Q: At the heart of this site is a leucine on a helix, surrounded by side chains from a nanobody. The target is a GGDEF domain-containing protein from Ruminococcus gnavus.

Target sequence: MANTDFMTELKNRNSYETDRQNLDAKKKWNGLTVAVIDVNNLKLVNDRLGHAVGDDCIVNAARVLQSVESQKVTAYRYGGDEFILLLENYSEPEKLLVRVKEKFAKYGDK

Starting nanobody: EVKLVESGGGLVQPGGSLRLSCAASGRISNLYYMGWYRQTPGKQRDLVAGITSGGRTKYGDSVKGRFTISRDNTKNTVYLQMNSLKPEDTAVYYCAALVFLDDFFNPEVYWGQGTQVTVSS

This is the structural model for those sequences.
């Protein structure tokens, strides 16, 4: 069973579910943060501007999330327009999310 | 609200050139993508050319090598240089913009009123 999403090369839904089950089995709840990120209205982008523009939005979102991955931060593509960041023992998760938002403000870099 | 104002359309002979402009104004702080789409009667709007704020471009197959899109982010204006025009390029050309609202990944799409391009001898 594949562990990565072909379009984005992020870890996929199966990988997220496996990683969560492993954390649950080890009862490592302290310091765990899960952030769910949606690309809202992706259907509108696809319908109005074409699927190539919609796919570009998804790939660039994935690149931003990939850029913040570390030993403590893992990004997943959970669905077509949904992403997850899993933070394990990360200090100040709020500051990471602010940084992610700022990186999205530069959305569209080559 | 984002307002798109197109200009530069008109009548031109086959082999001729035109330059279209589209200026964006209003709530444009997160103006990610601008593009040109064209429509002939009875058909869907087709991508002609698009450009992101970072400069990545995309072209429809029928215009590659003949049309060039460019963008001036300081004026929030996109340009379409159309060379070697053919009768099949005759259409209404619409400017489109993709803006992300204050929440990231919350896109809105805006369209201009369109400008007629006619290629005829």
């Amino acid at each position: 069973m594949a562990n990565t999403d072909f379009m984005t090369e992020l870890k996929n839904r199966n990988s997220y579910e496996t990683d969560r089950q492993n954390l649950d089995a080890k009862k490592k709840w302290n310091g765990l943060t899960v952030a769910v990120i949606d690309v809202n209205n992706l259907k509108l982008v696809n319908d109005r501007l074409g699927h190539a523009v919609g796919d570009d939005c998804i790939v660039n979102a994935a690149r931003v999330l990939q850029s913040v991955e570390s030993q403590k931060v893992t990004a997943y593509r959970y669905g077509g327009d949904e992403f997850i960041l899993l933070l394990e023992n990360y200090s100040e998760p709020e500051k990471l999310l602010v940084r992610v938002k700022e990186k999205f403000a530069k959305y569209g870099d080559k | 609200e984002v307002k798109l104002v197109e200009s530069g359309g008109g009548l031109v002979q086959p082999g001729g050139s035109l330059r279209l402009s589209c200026a964006a104004s209003g709530r444009i702080s997160n103006l990610y993508y601008m593009g040109w789409y064209r429509q002939t009667p009875g058909k869907q709007r087709d991508l002609v050319a698009g450009i992101t704020s970072g400069g990545r471009t995309k072209y429809g197959d029928s215009v590659k090598g003949r049309f060039t899109i460019s963008r001036d982010n300081t004026k929030n204006t996109v340009y379409l240089q159309m060379n070697s025009l053919k009768p099949e390029d005759t259409a209404v050309y619409y400017c489109a913009a993709l803006v992300f609202l204050d929440d990231f990944f919350n896109p809105e799409v805006y369209w201009g009123q369109g400008t007629q391009v006619t290629v005829s001898s």

How do they meet?

A: That leucine is target L49, touched by binder Y33, Y37, L98, V109 and W111. Numbering is sequential along each chain, not by antibody convention. Every structure and outcome here is a computer prediction, and none is measured.

Q: The first step is G54R+F105Y. Binder G54 in CDR2 has no lasting contact, while F105 in CDR3 rests against target I37, V39, A61 and F104. What happens?

A: The pair is predicted to be harmless but brings no gain, so the parent, meaning the best design so far, stays. R54 grazes target N60. Y105 trades its hydrophobic contacts for packing against target N40, perhaps because its hydroxyl prefers polar surroundings.

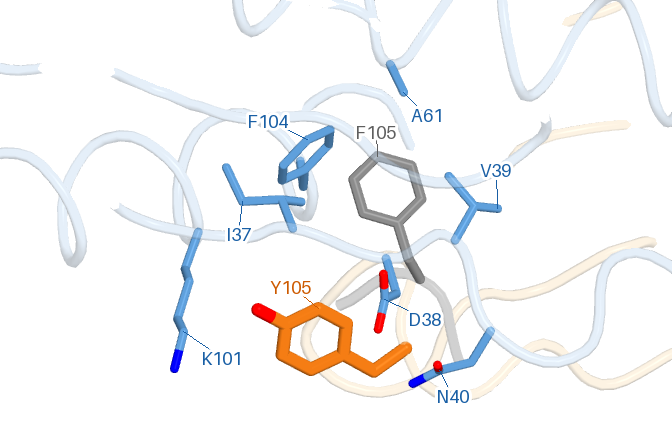
F105Y, with the old side chain gray, the new one orange, and target residues including I37, V39, N40 and F104 blue. In every panel, a dashed line is a polar contact in that particular model; some don't hold up in repeat predictions, and the text doesn't count them.

Q: What about A96M+D102Y? These CDR3 residues only brush target L49 and K101, respectively.

A: The modelled interaction gets much weaker, and the binder has no reliable placement. Such light contacts explain little, though either larger side chain might lack room.

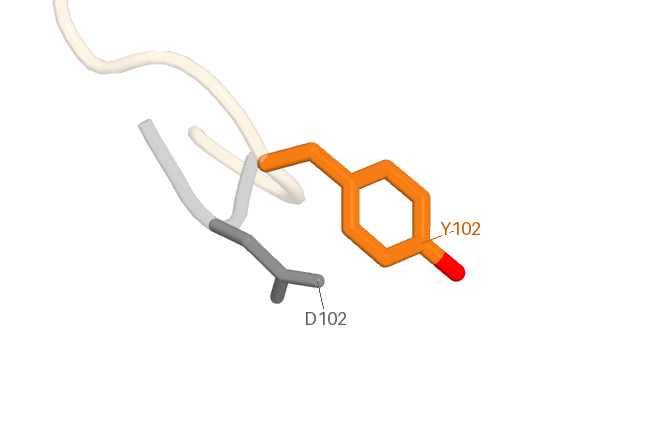
D102Y laid onto the parent's pose, with no target residue near enough to draw.

Q: Next is S53L+F104Y+F105Y+N106D. Binder S53 skims target Y107, binder F104 touches target I37, K101 and F104, F105 covers its hydrophobic patch, and N106 hydrogen-bonds to target N41.

A: The modelled interaction is about unchanged. L53 reaches target G108 and D109, and Y105 meets target I37 and N40. However, Y104 retains only target F104, and D106 loses the hydrogen bond. Gains and losses may cancel.

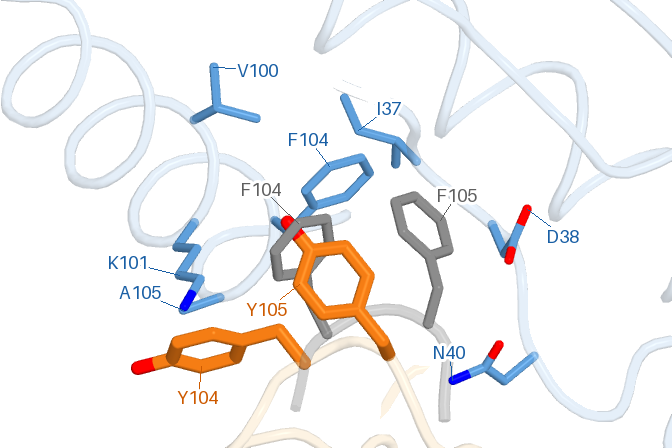
F105Y+F104Y beside target I37, N40, K101 and F104.

Q: And F104R+P107I? Binder F104 has mostly hydrophobic partners, and P107 lies against target N40, N41 and V45.

A: This is predicted to be harmful, with the new contacts uncertain. Arginine brings charge to a greasy surface, and removing proline may loosen CDR3. Either could be responsible.

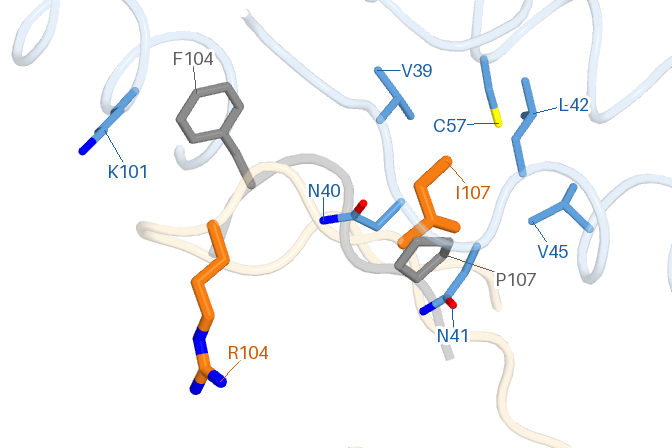
P107I+F104R near target N40, N41, V45 and K101.

Q: F100I+V109D changes the binder's ring on target Y107 and its valine on target L49. How does it fare?

A: The modelled interaction weakens, and no dependable pose emerges. Isoleucine may not replace a flat aromatic face, and aspartate is probably a poor neighbour for leucine.

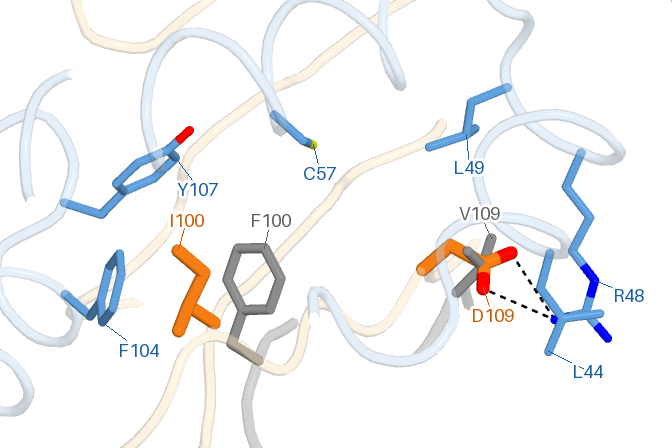
V109D+F100I with target R48, L49 and Y107.

Q: In Y32F+G54E+G55A+L98Y, binder Y32 starts out hydrogen-bonded to target D56 and touching target Y107. The glycines have no stable partners, and L98 sits on target V45 and L49.

A: The set is predicted to be very harmful, leaving the pose unresolved. Phenylalanine lacks the hydrogen-bonding hydroxyl, and Y98 may crowd the target helix, but their effects cannot be separated.

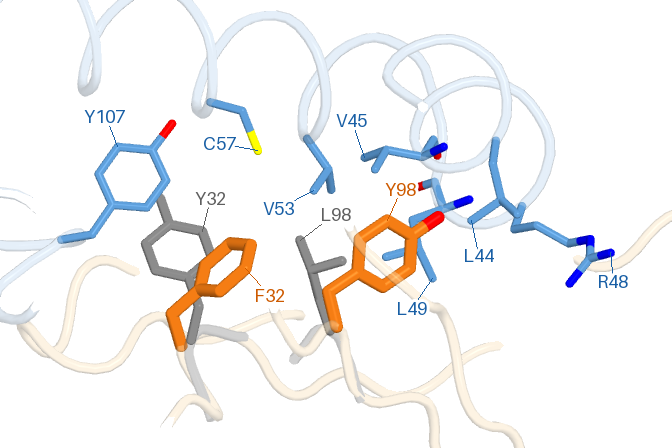
Y32F+L98Y laid onto the parent's pose, with target V45, L49 and Y107.

Q: What of Y32D+F100K+F104M+P107A? Binder Y32 and F100 share target Y107, binder F104 meets target F104, and P107 touches target V45.

A: A far weaker modelled interaction results, with no trustworthy contacts. Removing three aromatic rings and a proline plausibly costs both packing surface and loop shape.

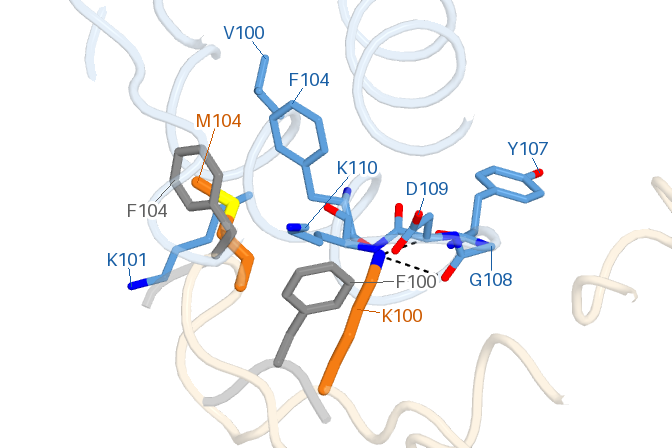
F104M+F100K near target K101, F104 and Y107.

Q: R56G+F104Y+N106D+P107R alters three of those CDR3 contacts along with binder R56, which forms a salt bridge with target D56 but also lies near target R63.

A: It is predicted to be harmful, and the placement is uncertain. F104Y and N106D were tolerated in an earlier combination, so suspicion falls on losing the salt bridge or the proline.

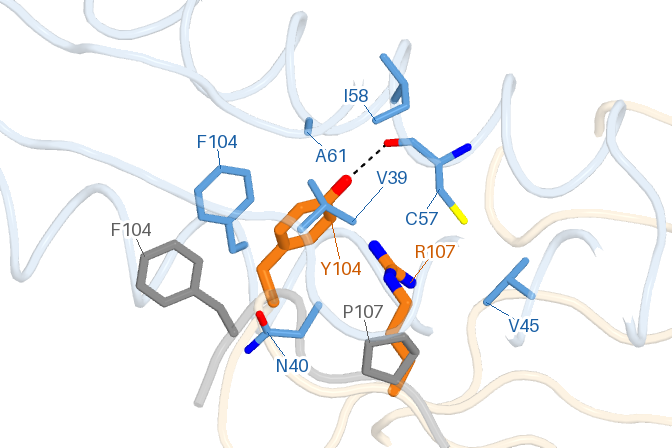
P107R+F104Y with target V39, N40, V45 and F104.

Q: Then comes G54S+F104R+F105H+N106K, changing the binder's free glycine, both phenylalanines on target I37, and the asparagine bonded to target N41.

A: The modelled interaction gets weaker, without a settled pose. Polar and charged side chains probably suit this hydrophobic patch less well than phenyl rings do.

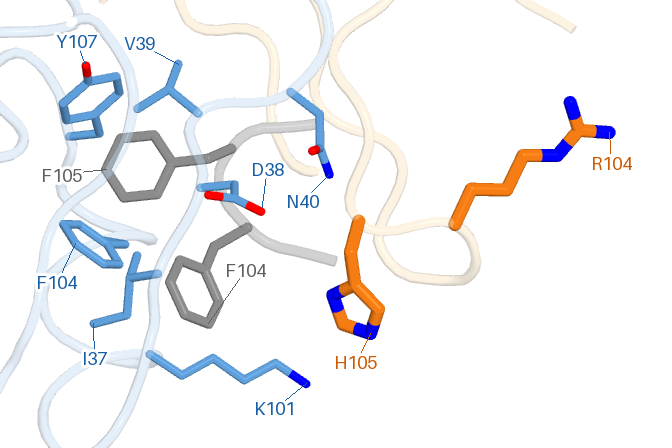
F105H+F104R laid onto the parent's pose, near target I37, V39 and F104.

Q: How about R56L+F100L+F105L+V109G? In order, their target partners include D56, Y107, V39 and L49.

A: That combination is predicted to be severely harmful. The new contacts are unclear, but leucine cannot form a salt bridge, and the other substitutions all shrink hydrophobic side chains, probably leaving gaps.

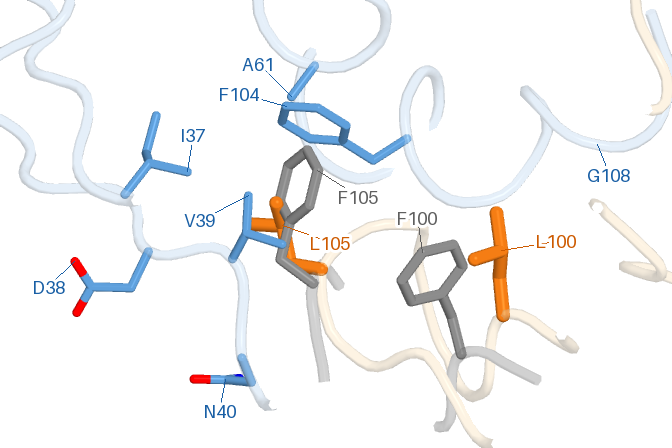
F105L+F100L beside target I37, V39, A61 and F104.

Q: Y33M+P107T replaces a CDR1 tyrosine lying across target L49 and V53, plus the proline beside target N40, N41 and V45.

A: Here the modelled interaction weakens, and the binder cannot be placed with confidence. Both substitutions exchange a rigid ring for something more flexible, which may fit the helical surface less snugly.

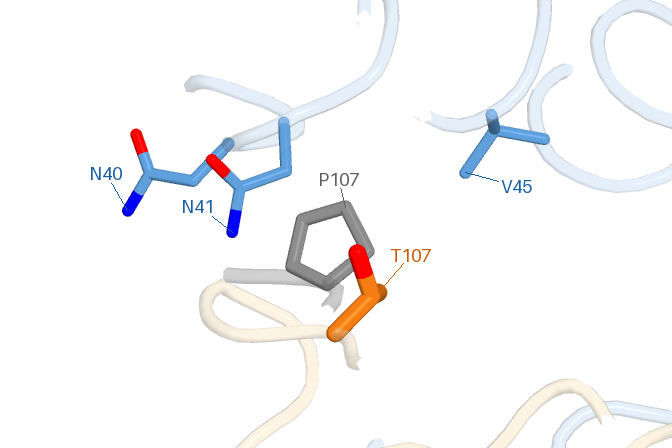
P107T with target N40, N41 and V45.

Q: What does G55D+V109Q do? Binder G55 has no regular partner, and V109 touches target L49.

A: It is predicted to be harmless, and the parent stays. D55 remains unengaged, while Q109 hydrogen-bonds to the backbone of target L44 and leans on target R48. Those contacts may compensate, suggesting that this position need not be hydrophobic.

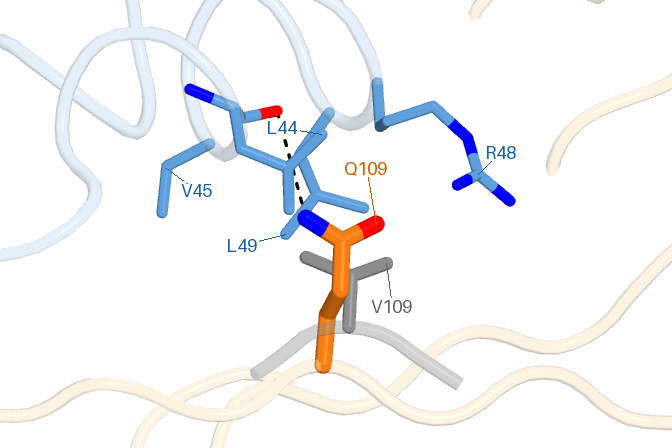
V109Q among target L44, V45, R48 and L49.

Q: Now S53T+G55R+L98Y+F104A. The two CDR2 residues contribute little contact, whereas binder L98 covers target V45 and L49, and binder F104 reaches target I37, K101 and F104.

A: The modelled interaction becomes much weaker, with no convincing pose. Tyrosine may be too bulky at 98, while alanine at 104 would leave hydrophobic surface uncovered.

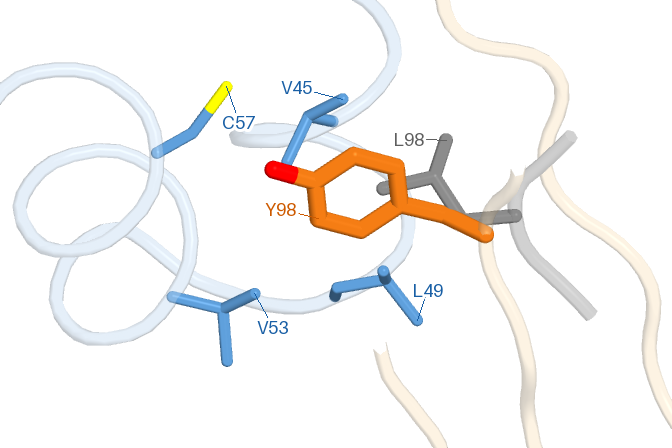
L98Y near target V45, L49, V53 and C57.

Q: And L98D+P107S, where both original binder residues touch target V45?

A: This step is predicted to be very harmful, and its contacts cannot be assigned. Burying aspartate against valine and leucine is likely costly, and serine lacks proline's restraint on the backbone.

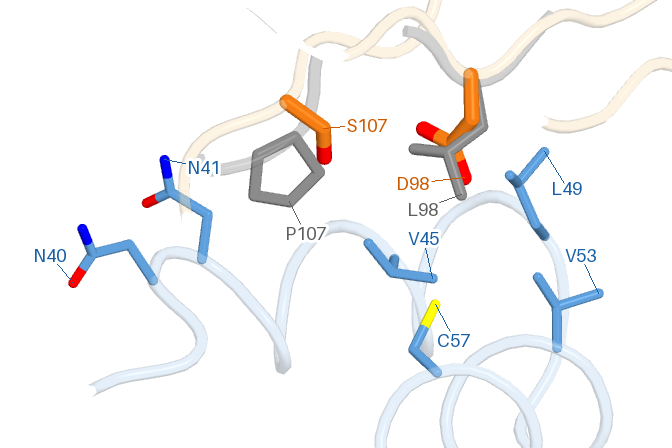
L98D+P107S laid onto the parent's pose, with target N41, V45 and L49.

Q: Next is N30R+Y32H+G54Q+K58L. Binder N30 and G54 have no lasting contacts, Y32 engages target D56 and Y107, and K58 rests on target A52.

A: It is predicted to be helpful, and all four substitutions pass into the new parent. R30 lies against target A105 and hydrogen-bonds to its backbone. H32 and Q54 touch target Y107, and L58 spans target A52 and V53, a nonpolar surface suited to leucine. The wider coverage may outweigh the hydrogen bonds lost from binder positions 32 and 106, though no single substitution can take the credit.

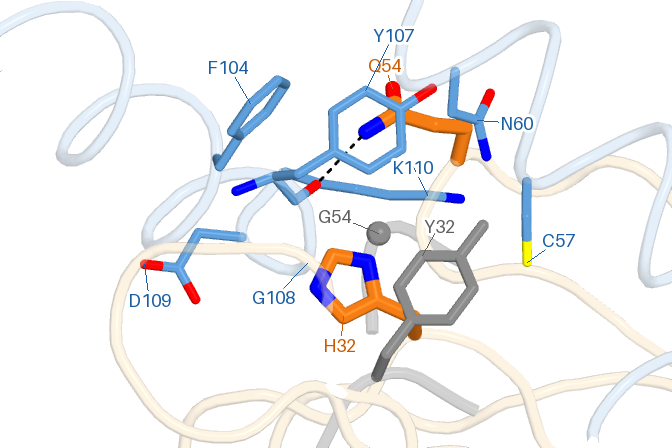
Y32H+G54Q near target N60, Y107 and G108.

Q: On that parent, what about S29Y+Y33G+A96T+F105Y? Binder S29 and A96 graze target D109 and L49, respectively. Y33 covers target L49 and V53, and F105 contacts target V39, A61 and F104.

A: The modelled interaction gets far weaker, and the pose is uncertain. Since F105Y was tolerated in other combinations, stripping away the Y33 ring is a plausible cause, as is crowding at 96.

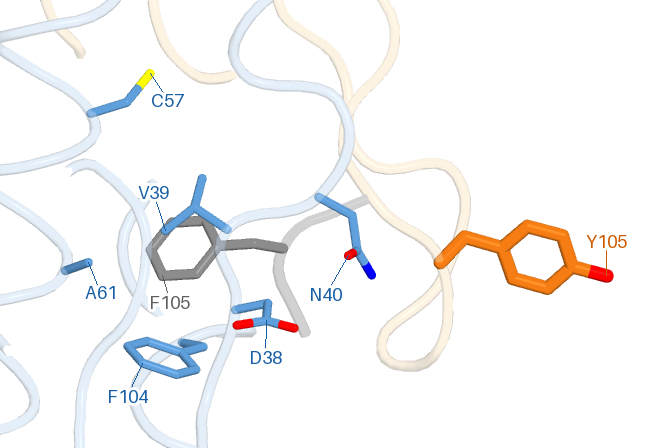
F105Y laid onto the parent's pose, with target V39, A61 and F104.

Q: D102G+D103G changes two CDR3 aspartates. Binder D102 has no consistent contact, and D103 only brushes target K101, F104 and A105. What follows?

A: The modelled interaction gets much stronger, and both substitutions are kept. G102 has no steady partner and G103 only skims target F104 and A105, but the pose shifts. Binder R30 moves its packing from target A105 to K106, H32 hydrogen-bonds to target N60, and F100 gains target Y107. Meanwhile Q54 leaves target Y107, and binder F104 leaves target K101. The benefit looks indirect: greater flexibility or less negative charge may let the neighbouring rings settle better.

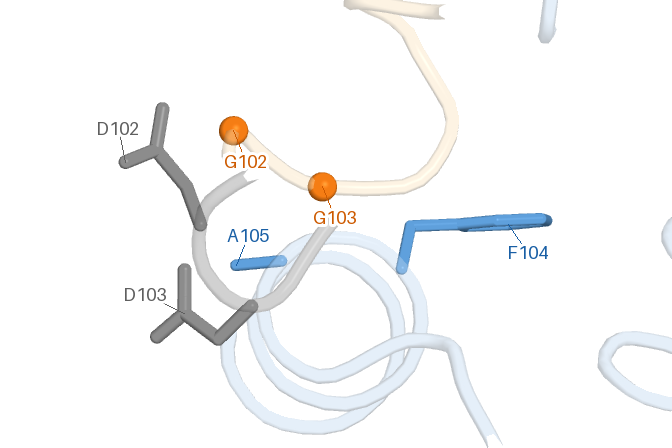
D103G+D102G with the parent laid onto the variant's pose, beside target F104 and A105.

Q: Which design is best overall?

A: The one carrying N30R+Y32H+G54Q+K58L+D102G+D103G. Its interface is confidently predicted, and its modelled interaction is far stronger than the starting design's.

Final sequence: EVKLVESGGGLVQPGGSLRLSCAASGRISRLHYMGWYRQTPGKQRDLVAGITSQGRTLYGDSVKGRFTISRDNTKNTVYLQMNSLKPEDTAVYYCAALVFLGGFFNPEVYWGQGTQVTVSS

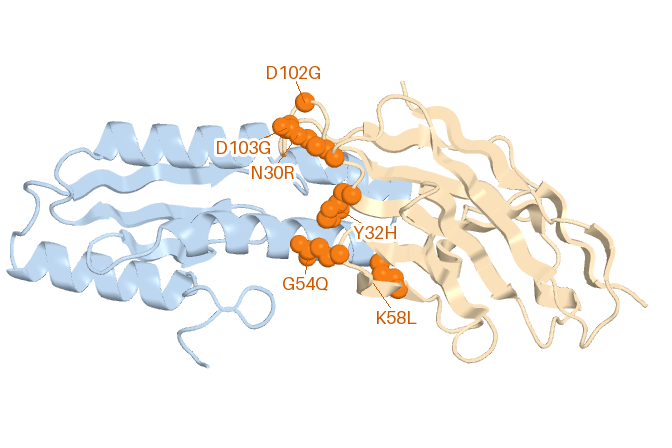
The whole final complex, with the target pale blue, the binder pale orange, and side chains that differ from the start as orange spheres.

Q: So what does this target want from a binder?

A: The predictions favor hydrophobic cover in two areas. Binder Y33, Y37, L98, P107, V109 and W111 surround the helix bearing target V45 and L49, although 109 also tolerates glutamine. Binder F100, F104 and F105 spread their rings over target I37, V39, L42, C57, A61, F104 and Y107, with glycines preferred to aspartates at binder 102 and 103.

Around these areas, they favor R56 pairing with target D56, H32 hydrogen-bonding to target D56 and N60, R30 reaching the backbone of target A105, and L58 covering target A52 and V53.

They disfavor charge in place of the CDR3 phenylalanines, bulk or charge at binder 98, enlarging binder A96, and losing binder Y33 or P107. Each of those substitutions comes with others, so these cautions are inferences from recurring patterns.